The target is a Tox-URI2 domain-containing protein from Bacillales, and the sequence used here may represent a single domain of it.

Target sequence: MNHGYEIYTKSGGKKNVVKVGISAGRLNKNGSSRRANKQVRKWNKQAGYEKYKSRVVQKKLKGRSKALRWEQGHVNRVYLKKAKLNKHRRPTPQKWRWY

The site comprises a helical stretch rich in lysine and arginine, together with the C-terminal loop. The design that addresses it is a 90-residue minibinder.

Starting binder sequence: MSELEKQKERLFKAFNKAYKEAGGKFPDIYDEFLKIVKEAKSKREMMNRLKKYQDDIYEKHGGEPSRSLMLVMVEFQNAIDEVFSDEFDQ

Here is the predicted structure of the unmutated complex.
């Protein structure tokens, strides 16, 4: 069972999604992603302040194929909503989709 | 009820949600997506016709549709993926 998450910044009250990700790991009791929280802690340490935050945006992604499809779709969505994705490597935003 | 008919029902609901979330833009495209789903006699036919229609839209706009149109197209594709993702996990 997988979940999908965002890592984002807020500057002047404006949210920017810097990364979209998926994880097979369990959620914490508060519903947060252990994988996303680990990455956020690493990046905040490098930044020297609490610059990055995370949230779980999709739960119950059964199977890797479903999770990967969700990840591509969500990347495409936030990209078209002008997210910078400036810490995101894969998958890249697509104008054309694969089946 | 056949599996295809169940998938069509799920897809009708998902398209309606996607259309509303995209702001109710491009109703002619929405209607054509619904028409393709309604008319298809197999999943293979449905997916081929949906893909071809999406391809035709992109080609009509030189591979560079407006951002509003691309967002609508992405939301409809996400709806297709949601309904059919269970079949990709076999």
């Amino acid at each position: 069972m997988n979940h999908g998450y965002e890592i984002y910044t807020k500057s002047g009250g404006k949210k920017n999604v810097v990364k979209v990700g998926i994880s097979a790991g369990r959620l914490n009791k508060n519903g947060s992603s252990r994988r996303a929280n680990k990455q956020v802690r690493k990046w905040n340490k490098q930044a020297g302040y609490e610059k990055y935050k995370s949230r779980v945006v999709q739960k119950k992604l059964k199977g890797r194929s479903k999770a990967l499809r969700w990840e591509q779709g969500h990347v495409n969505r936030v990209y078209l909503k002008k997210a910078k994705l400036n810490k995101h490597r894969r998958p890249t935003p697509q104008k054309w989709r694969w089946y | 009820m056949s599996e295809l008919e169940k998938q069509k029902e799920r897809l009708f609901k998902a398209f309606n949600k996607a259309y509303k979330e995209a702001g109710g833009k491009f109703p002619d495209i929405y209607d054509e997506f619904l028409k393709i789903v309604k008319e298809a006699k197999s999943k293979r036919e449905m997916m081929n016709r949906l893909k071809k229609y999406q391809d035709d839209i992109y080609e009509k706009h030189g591979g560079e549709p407006s951002r509003s149109l691309m967002l609508v197209m992405v939301e409809f594709q996400n709806a297709i993926d949601e309904v059919f993702s269970d079949e990709f996990d076999q």

The binder initially docks through its fourth helix. Its Arg67, Met70, Leu71 and Val74 gather around target Leu80, while its Glu75, Asp81 and Asp86 pair with basic target side chains. All structures and binding outcomes here are computed, not measured. Each trial mutates the baseline, meaning the best binder so far, which at first is the starting design.

## Trial 1: positions 16 and 81

Versus the baseline, p.Asn16Asp + p.Asp81Phe is predicted to bind about equally well. Position 16, in helix 1, has no stable target contact in either form. In helix 4, Asp81 forms salt bridges with target Arg69 and Arg97, whereas Phe81 rests against target Trp98 and Tyr99, and binder Gln77 also reaches Trp98. Aromatic packing may compensate for the lost charge pairing. The baseline is unchanged.

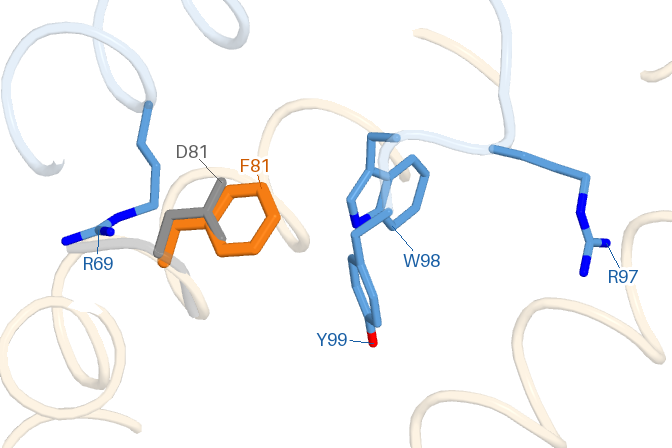
The p.Asp81Phe site, with the old side chain in gray, the new one in orange, and target Arg69, Arg97, Trp98 and Tyr99 in blue. Dashes in these pictures mark polar contacts in a single prediction; the discussion ignores those that don't recur across predictions.

## Trial 2: positions 55, 80 and 88

The mutations p.Asp55Ile + p.Ile80Met + p.Phe88Asp may render the binder far less potent at binding the target, according to the prediction. In the baseline, Asp55 of helix 3 grazes target Trp96, Ile80 lies against target Tyr99, and Phe88 against target Arg69. The variant has no reliable docked structure, so the responsible mutation cannot be identified, and it is discarded.

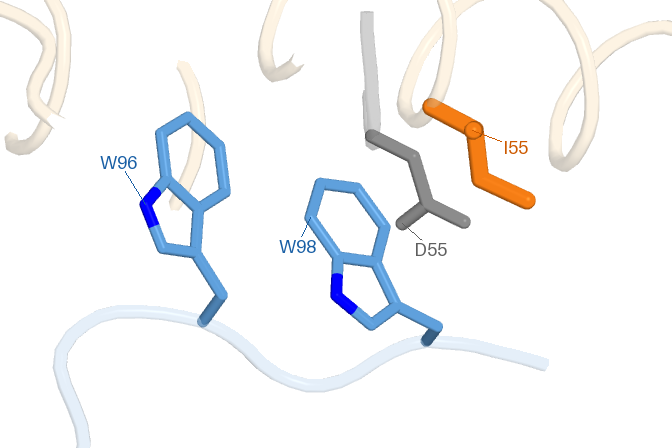
The p.Asp55Ile site beside target Trp96 and Trp98.

## Trial 3: positions 67, 71 and 85

Predicted engagement of the target by the p.Arg67Asn + p.Leu71Arg + p.Ser85Asn variant wanes sharply. Binder Arg67 originally hydrogen-bonds to the backbone of target Leu80, Leu71 packs against target Leu80 and Lys81, and Ser85 meets target Lys66. No dependable complex emerges. Asparagine may be too short to replace Arg67, and arginine at 71 would bring positive charge to an already basic surface.

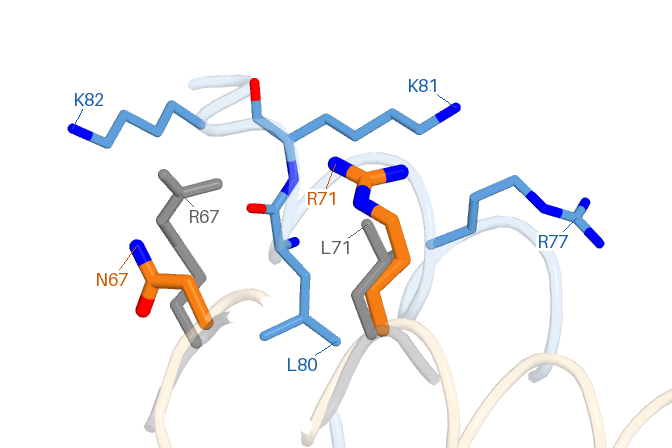
The p.Arg67Asn + p.Leu71Arg sites, superposed on the earlier design's pose, with target Arg77, Leu80, Lys81 and Lys82.

## Trial 4: positions 55, 58 and 64

Applied to this binder, p.Asp55Thr + p.Tyr58Leu + p.Glu64Asp yields predicted binding equivalent to the baseline. The replacements in helix 3 give up faint contacts, from Asp55 to target Trp96 and from Tyr58 to target Lys95. In the following loop, Asp64 forms a salt bridge with Lys95, which Glu64 only brushes. These peripheral changes appear to matter little or to cancel, and none is retained.

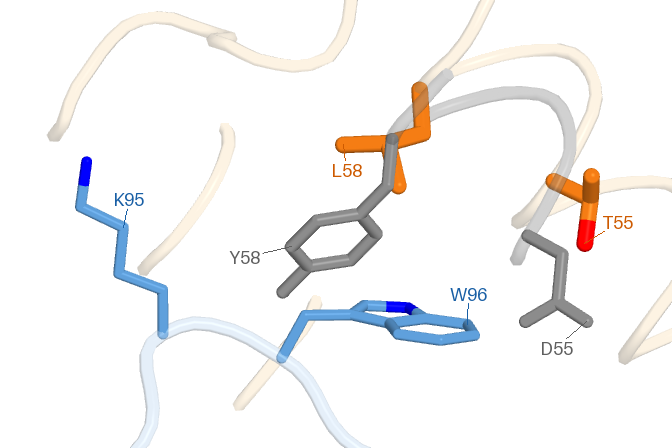
The p.Tyr58Leu + p.Asp55Thr sites with target Lys95 and Trp96.

## Trial 5: positions 47, 74 and 75

For p.Met47Glu + p.Val74Arg + p.Glu75Leu, the computed verdict is strongly unfavorable. Met47, in helix 3, has no lasting target contact, but Val74 nestles among target Asn76, Arg77 and Leu80, and Glu75 pairs with that same arginine. The variant cannot be placed with confidence. Putting a large cation beside target Arg77 while removing its acidic partner is a plausible cause.

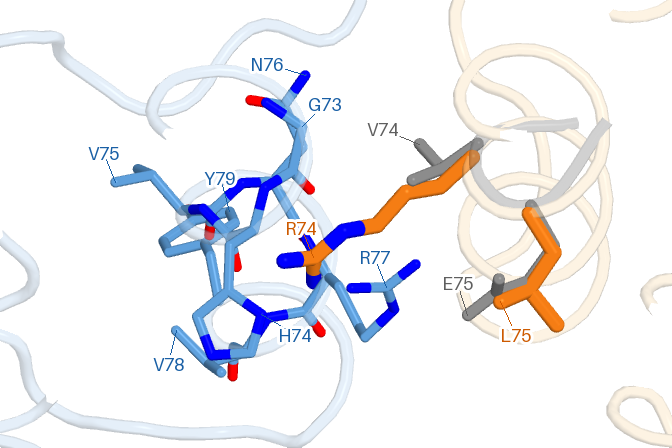
The p.Val74Arg + p.Glu75Leu sites, overlaid on the earlier design's pose, with target Gly73 through Tyr79.

## Trial 6: position 64

Compared with the baseline, p.Glu64Gln is expected to bind about as well. The neutral amide loses the glutamate's marginal contact with target Lys95. Charge at this loop position therefore seems dispensable at this stage, consistent with the lack of net gain in trial 4. Glu64 stays.

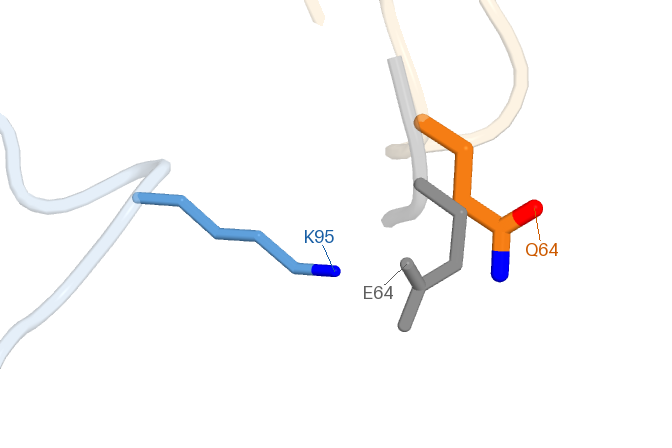
The p.Glu64Gln site near target Lys95.

## Trial 7: positions 75 and 81

The pair p.Glu75Thr + p.Asp81Lys may leave the binder far less potent, with no credible complex predicted. It removes the salt bridges from Glu75 to target Arg77 and from Asp81 to target Arg69 and Arg97. Because trial 1 tolerates the loss of Asp81, the likelier causes are repulsion of the new lysine, loss of the acid at 75, or both.

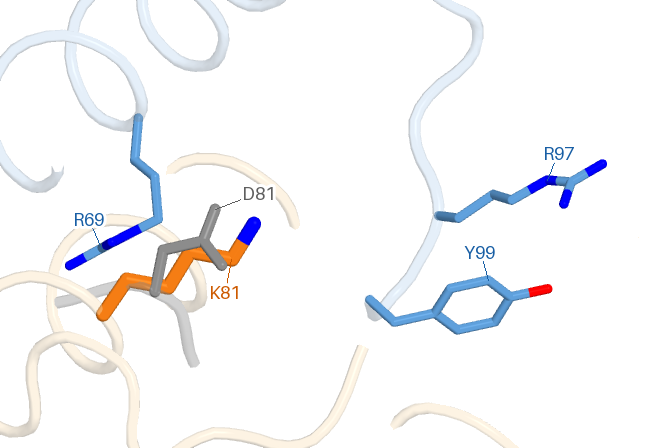
The p.Asp81Lys site with target Arg69, Arg97 and Tyr99.

## Trial 8: positions 47, 67 and 77

Modelled engagement by the p.Met47Glu + p.Arg67Gln + p.Gln77Glu variant falls steeply. Binder Gln77 originally lies against target Arg97, where an acid might seem suitable, yet no convincing pose results. As in trial 3, Arg67 is replaced. Its reach to the backbone of target Leu80 may outweigh its proximity to the like-charged target Lys82, although neither trial isolates it.

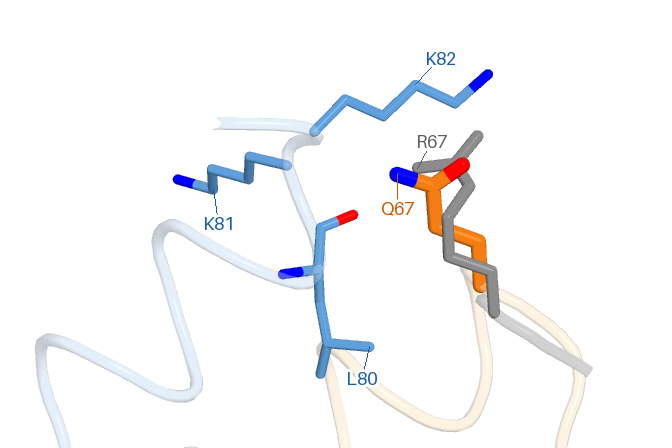
The p.Arg67Gln site, placed on the earlier design's pose, with target Leu80, Lys81 and Lys82.

## Trial 9: positions 75, 80 and 86

Introducing p.Glu75Arg + p.Ile80Ala + p.Asp86Glu yields a much looser binder in the prediction. Its docking is uncertain, but charge reversal at 75 would confront target Arg77 with another arginine, and alanine offers target Tyr99 less surface than Ile80 does. The change at 86 at least preserves the charge that pairs with target Lys66.

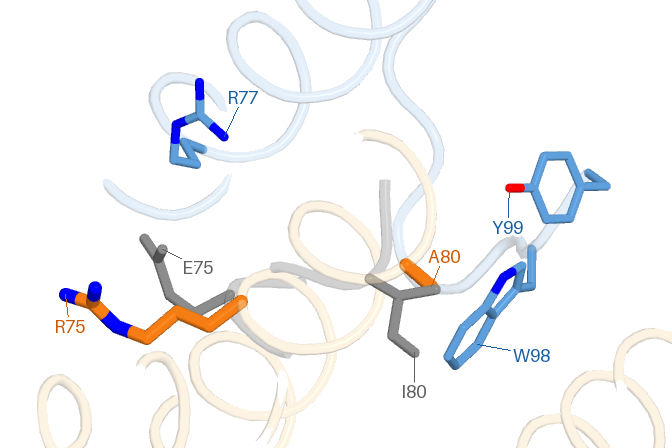
The p.Ile80Ala + p.Glu75Arg sites with target Arg77, Trp98 and Tyr99.

## Trial 10: positions 47, 70 and 86

Looking at p.Met47Gln + p.Met70Pro + p.Asp86Asn, the predicted verdict is heavily unfavorable. In the baseline, Met70 packs against target Leu80 and Lys95, and Asp86 pairs with target Lys66. No trustworthy complex is obtained. Proline lacks a backbone amide hydrogen and could distort the main binding helix, while asparagine cannot maintain the salt bridge.

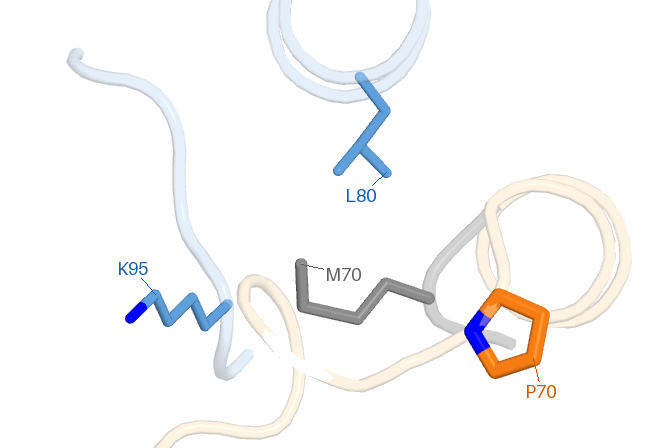
The p.Met70Pro site, superposed on the earlier design's pose, with target Leu80 and Lys95.

## Trial 11: positions 47, 70 and 88

Against the baseline, p.Met47Tyr + p.Met70His + p.Phe88Tyr is predicted to bind far worse, and its placement is unresolved. A rigid, polar histidine may fit target Leu80 poorly compared with flexible methionine, and tyrosine at 88 adds a hydroxyl near target Arg69. Every variant altering Met47 so far has fared badly, so an effect on the binder's own fold is also possible.

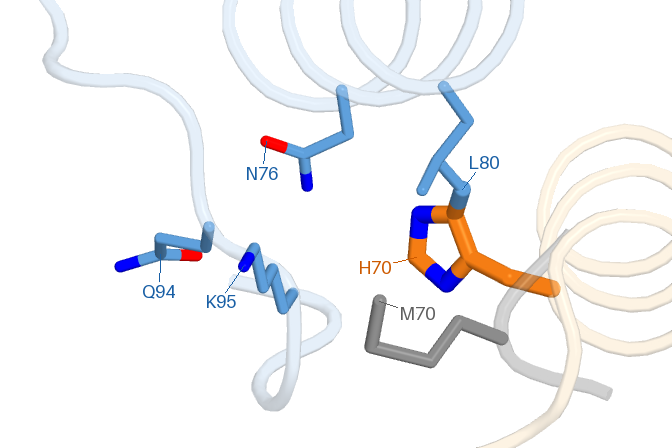
The p.Met70His site with target Asn76, Leu80, Gln94 and Lys95.

## Trial 12: positions 54 and 82

The mutations p.Gln54Leu + p.Glu82Met are predicted to render the binder far more potent at binding the target. Neither original residue makes a stable contact. Now Leu54, in helix 3, packs against target Trp96, and Met82, in helix 4, against target Lys66, Arg69 and Trp70. Binder Asp55 gains hydrogen bonds to target Trp96 and the Tyr99 backbone, while Val74 loses contact with target Asn76.

Burial of nonpolar surface at separate patches probably explains the gain, though the contributions cannot be separated. This variant becomes the baseline.

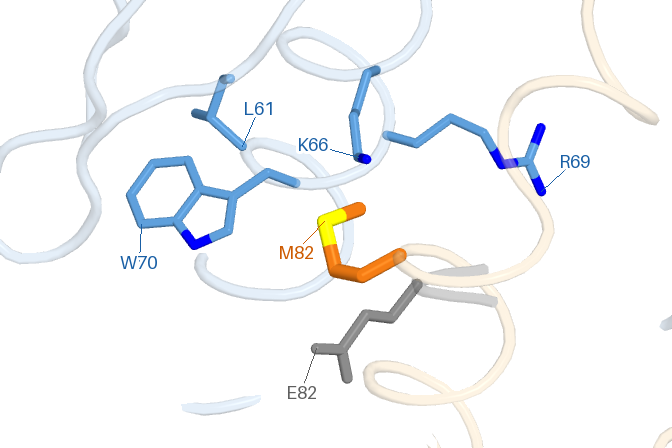
The p.Glu82Met site with target Leu61, Lys66, Arg69 and Trp70.

## Trial 13: positions 59, 75 and 77

Computed engagement by the p.Glu59Trp + p.Glu75Trp + p.Gln77Thr variant drops severely, leaving no reliable pose. In the new baseline, Glu59 touches target Trp98, and Gln77 lies among target Trp96, Arg97 and Tyr99, hydrogen-bonding to the Arg97 backbone. Threonine probably cannot reach as far. The tryptophans add considerable bulk, and the one at 75 removes the partner of target Arg77.

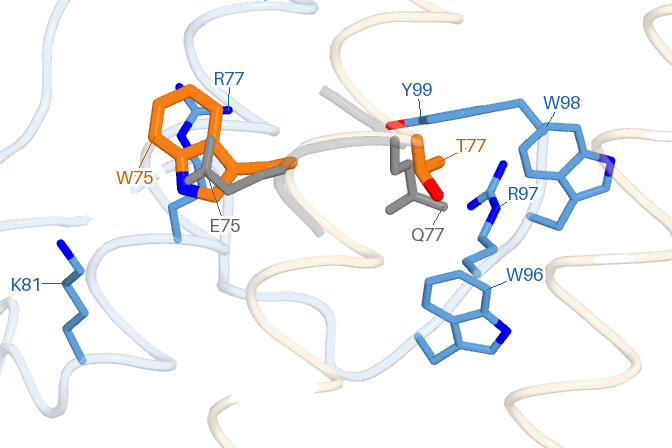
The p.Gln77Thr + p.Glu75Trp sites with target Arg77, Lys81 and Trp96 through Tyr99.

## Trial 14: positions 59 and 71

In this binder, p.Glu59Thr + p.Leu71Val yields predicted binding on a par with the baseline. Thr59 only skims target Trp98, and Val71 keeps contact with target Leu80 but not Lys81. Binder Leu54 additionally reaches target Tyr99. A smaller hydrophobic residue thus seems adequate at 71, but neither mutation is carried forward.

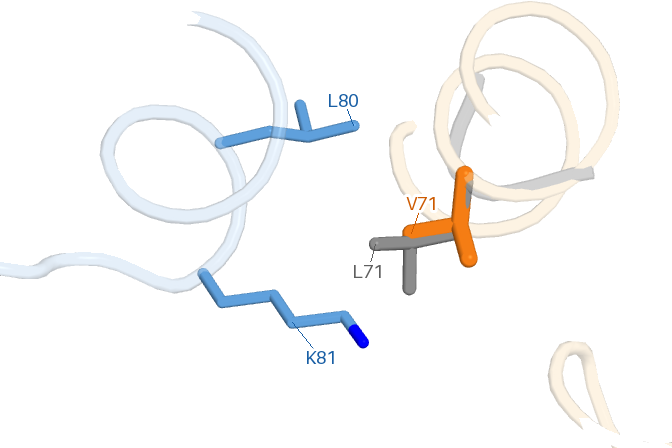
The p.Leu71Val site with target Leu80 and Lys81.

## Trial 15: position 81

For p.Asp81Asn, the predicted verdict is favorable. Asp81 at this stage forms a salt bridge with target Arg97 and a hydrogen bond with target Tyr99. Asn81 relinquishes the salt bridge, packs against Tyr99 and hydrogen-bonds to its backbone. Binder Lys51 and Asp55 shift from Tyr99 to target Trp98, which Leu54 also contacts.

A neutral amide may suit this aromatic loop better than a carboxylate, in keeping with the tolerance of phenylalanine in trial 1. Asn81 joins the baseline.

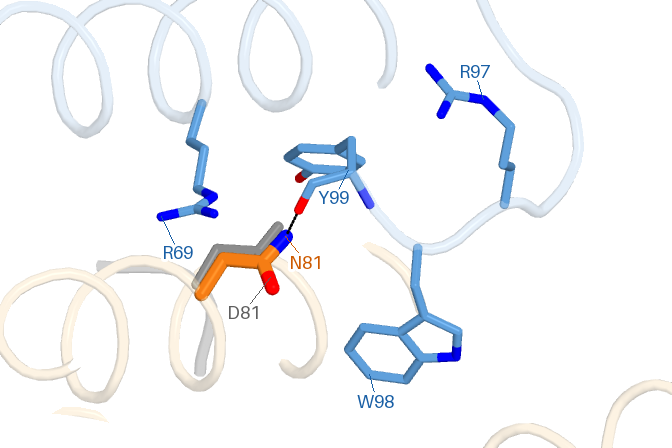
The p.Asp81Asn site with target Arg69, Arg97, Trp98 and Tyr99.

## Trial 16: positions 26, 33 and 73

Versus the baseline, p.Phe26Tyr + p.Phe33Val + p.Met73Leu is predicted to bind better. Positions 26, in a loop, and 33, in helix 2, make no steady target contact before or after. Leu73, in helix 4, packs against target Trp96 just as methionine does. The contacts do not explain the improvement. All three mutations are retained.

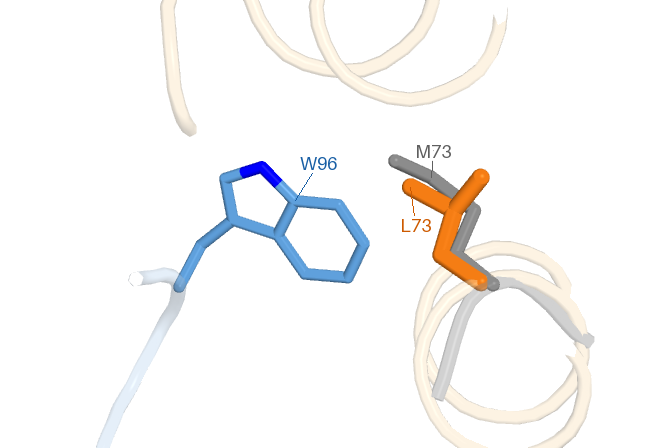
The p.Met73Leu site beside target Trp96.

## Trial 17: positions 51, 73 and 85

The set p.Lys51Ile + p.Leu73Phe + p.Ser85Glu may make the binder far less potent, as the prediction finds no dependable complex. Lys51 and Leu73 originally lie against target Trp98 and Trp96, respectively, and Ser85 against target Lys66. Phenylalanine may crowd a space that accepts methionine or leucine. Glutamate would complement Lys66 in charge but is larger than serine. The baseline stands.

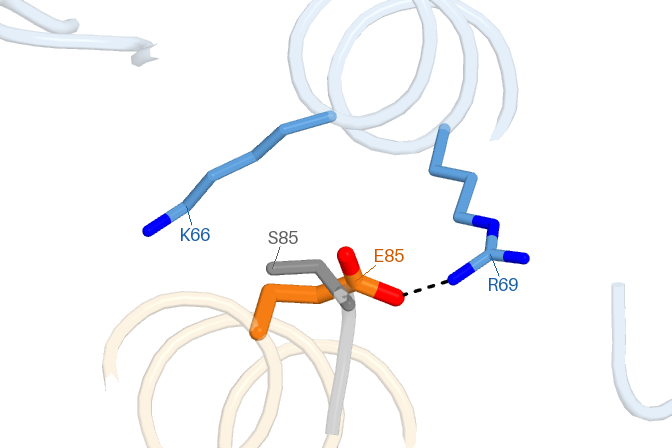
The p.Ser85Glu site with target Lys66 and Arg69.

## Trial 18: positions 28, 75 and 88

Predicted engagement of the target by the p.Asp28Glu + p.Glu75Asp + p.Phe88Leu variant intensifies. Position 28, in helix 2, remains without a stable target contact. Asp75 preserves the salt bridge to target Arg77, which also gains contacts with binder Glu21 and Val74. Leu88 still packs against target Arg69 and adds a hydrogen bond through its own backbone.

Closer enclosure of these arginines may outweigh a new approach between binder Arg10 and the like-charged target Lys66, but no single mutation can be credited. All three are kept.

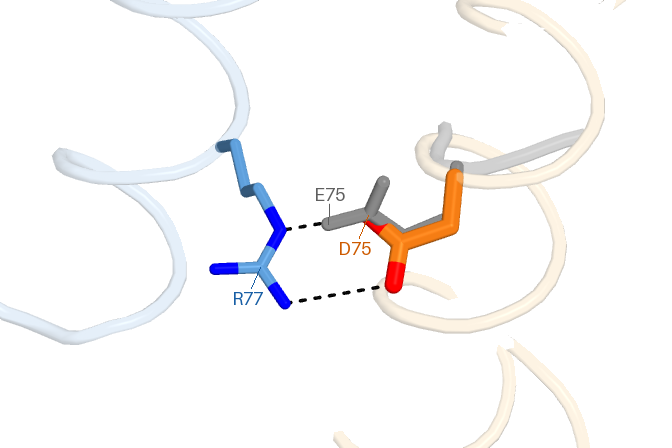
The p.Glu75Asp site beside target Arg77.

## What the predictions favor

The best design is that of trial 18, which accumulates the mutations of trials 12, 15, 16 and 18. It has a confidently modelled interface and is predicted to bind far better than the starting design.

Final binder sequence: MSELEKQKERLFKAFNKAYKEAGGKYPEIYDEVLKIVKEAKSKREMMNRLKKYLDDIYEKHGGEPSRSLMLVLVDFQNAINMVFSDELDQ

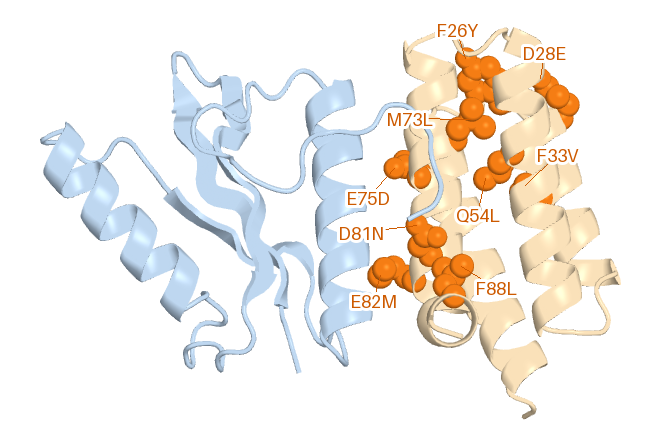
The final complex, with the target in pale blue, the binder in pale orange, and side chains that differ from the start as orange spheres.

The predictions favor a binder whose fourth helix follows the target helix while its third helps enclose the C-terminal loop. Target Leu80 is covered by aliphatic side chains at binder positions 70, 71 and 74, with Arg67 bonding to its backbone. Target Arg77 calls for an acid at 75, where every nonacidic replacement occurs in a much poorer variant.

Elsewhere, nonpolar and neutral residues suit this basic target. The largest predicted gain combines Leu54 against target Trp96 with Met82 against target Lys66, Arg69 and Trp70. Binder Leu73 and Leu88 extend this packing, and the aromatic loop accommodates a hydrogen-bonding Gln77, a hydrophobic Ile80 and, in preference to aspartate, Asn81. Positions 59 and 64 appear comparatively permissive.

The predictions argue against new positive charge at 71, 74, 75 or 81, proline or histidine at 70, a larger ring at 73, and shortening Arg67 or Gln77. These cautions remain inferences, since each comes from variants carrying several mutations.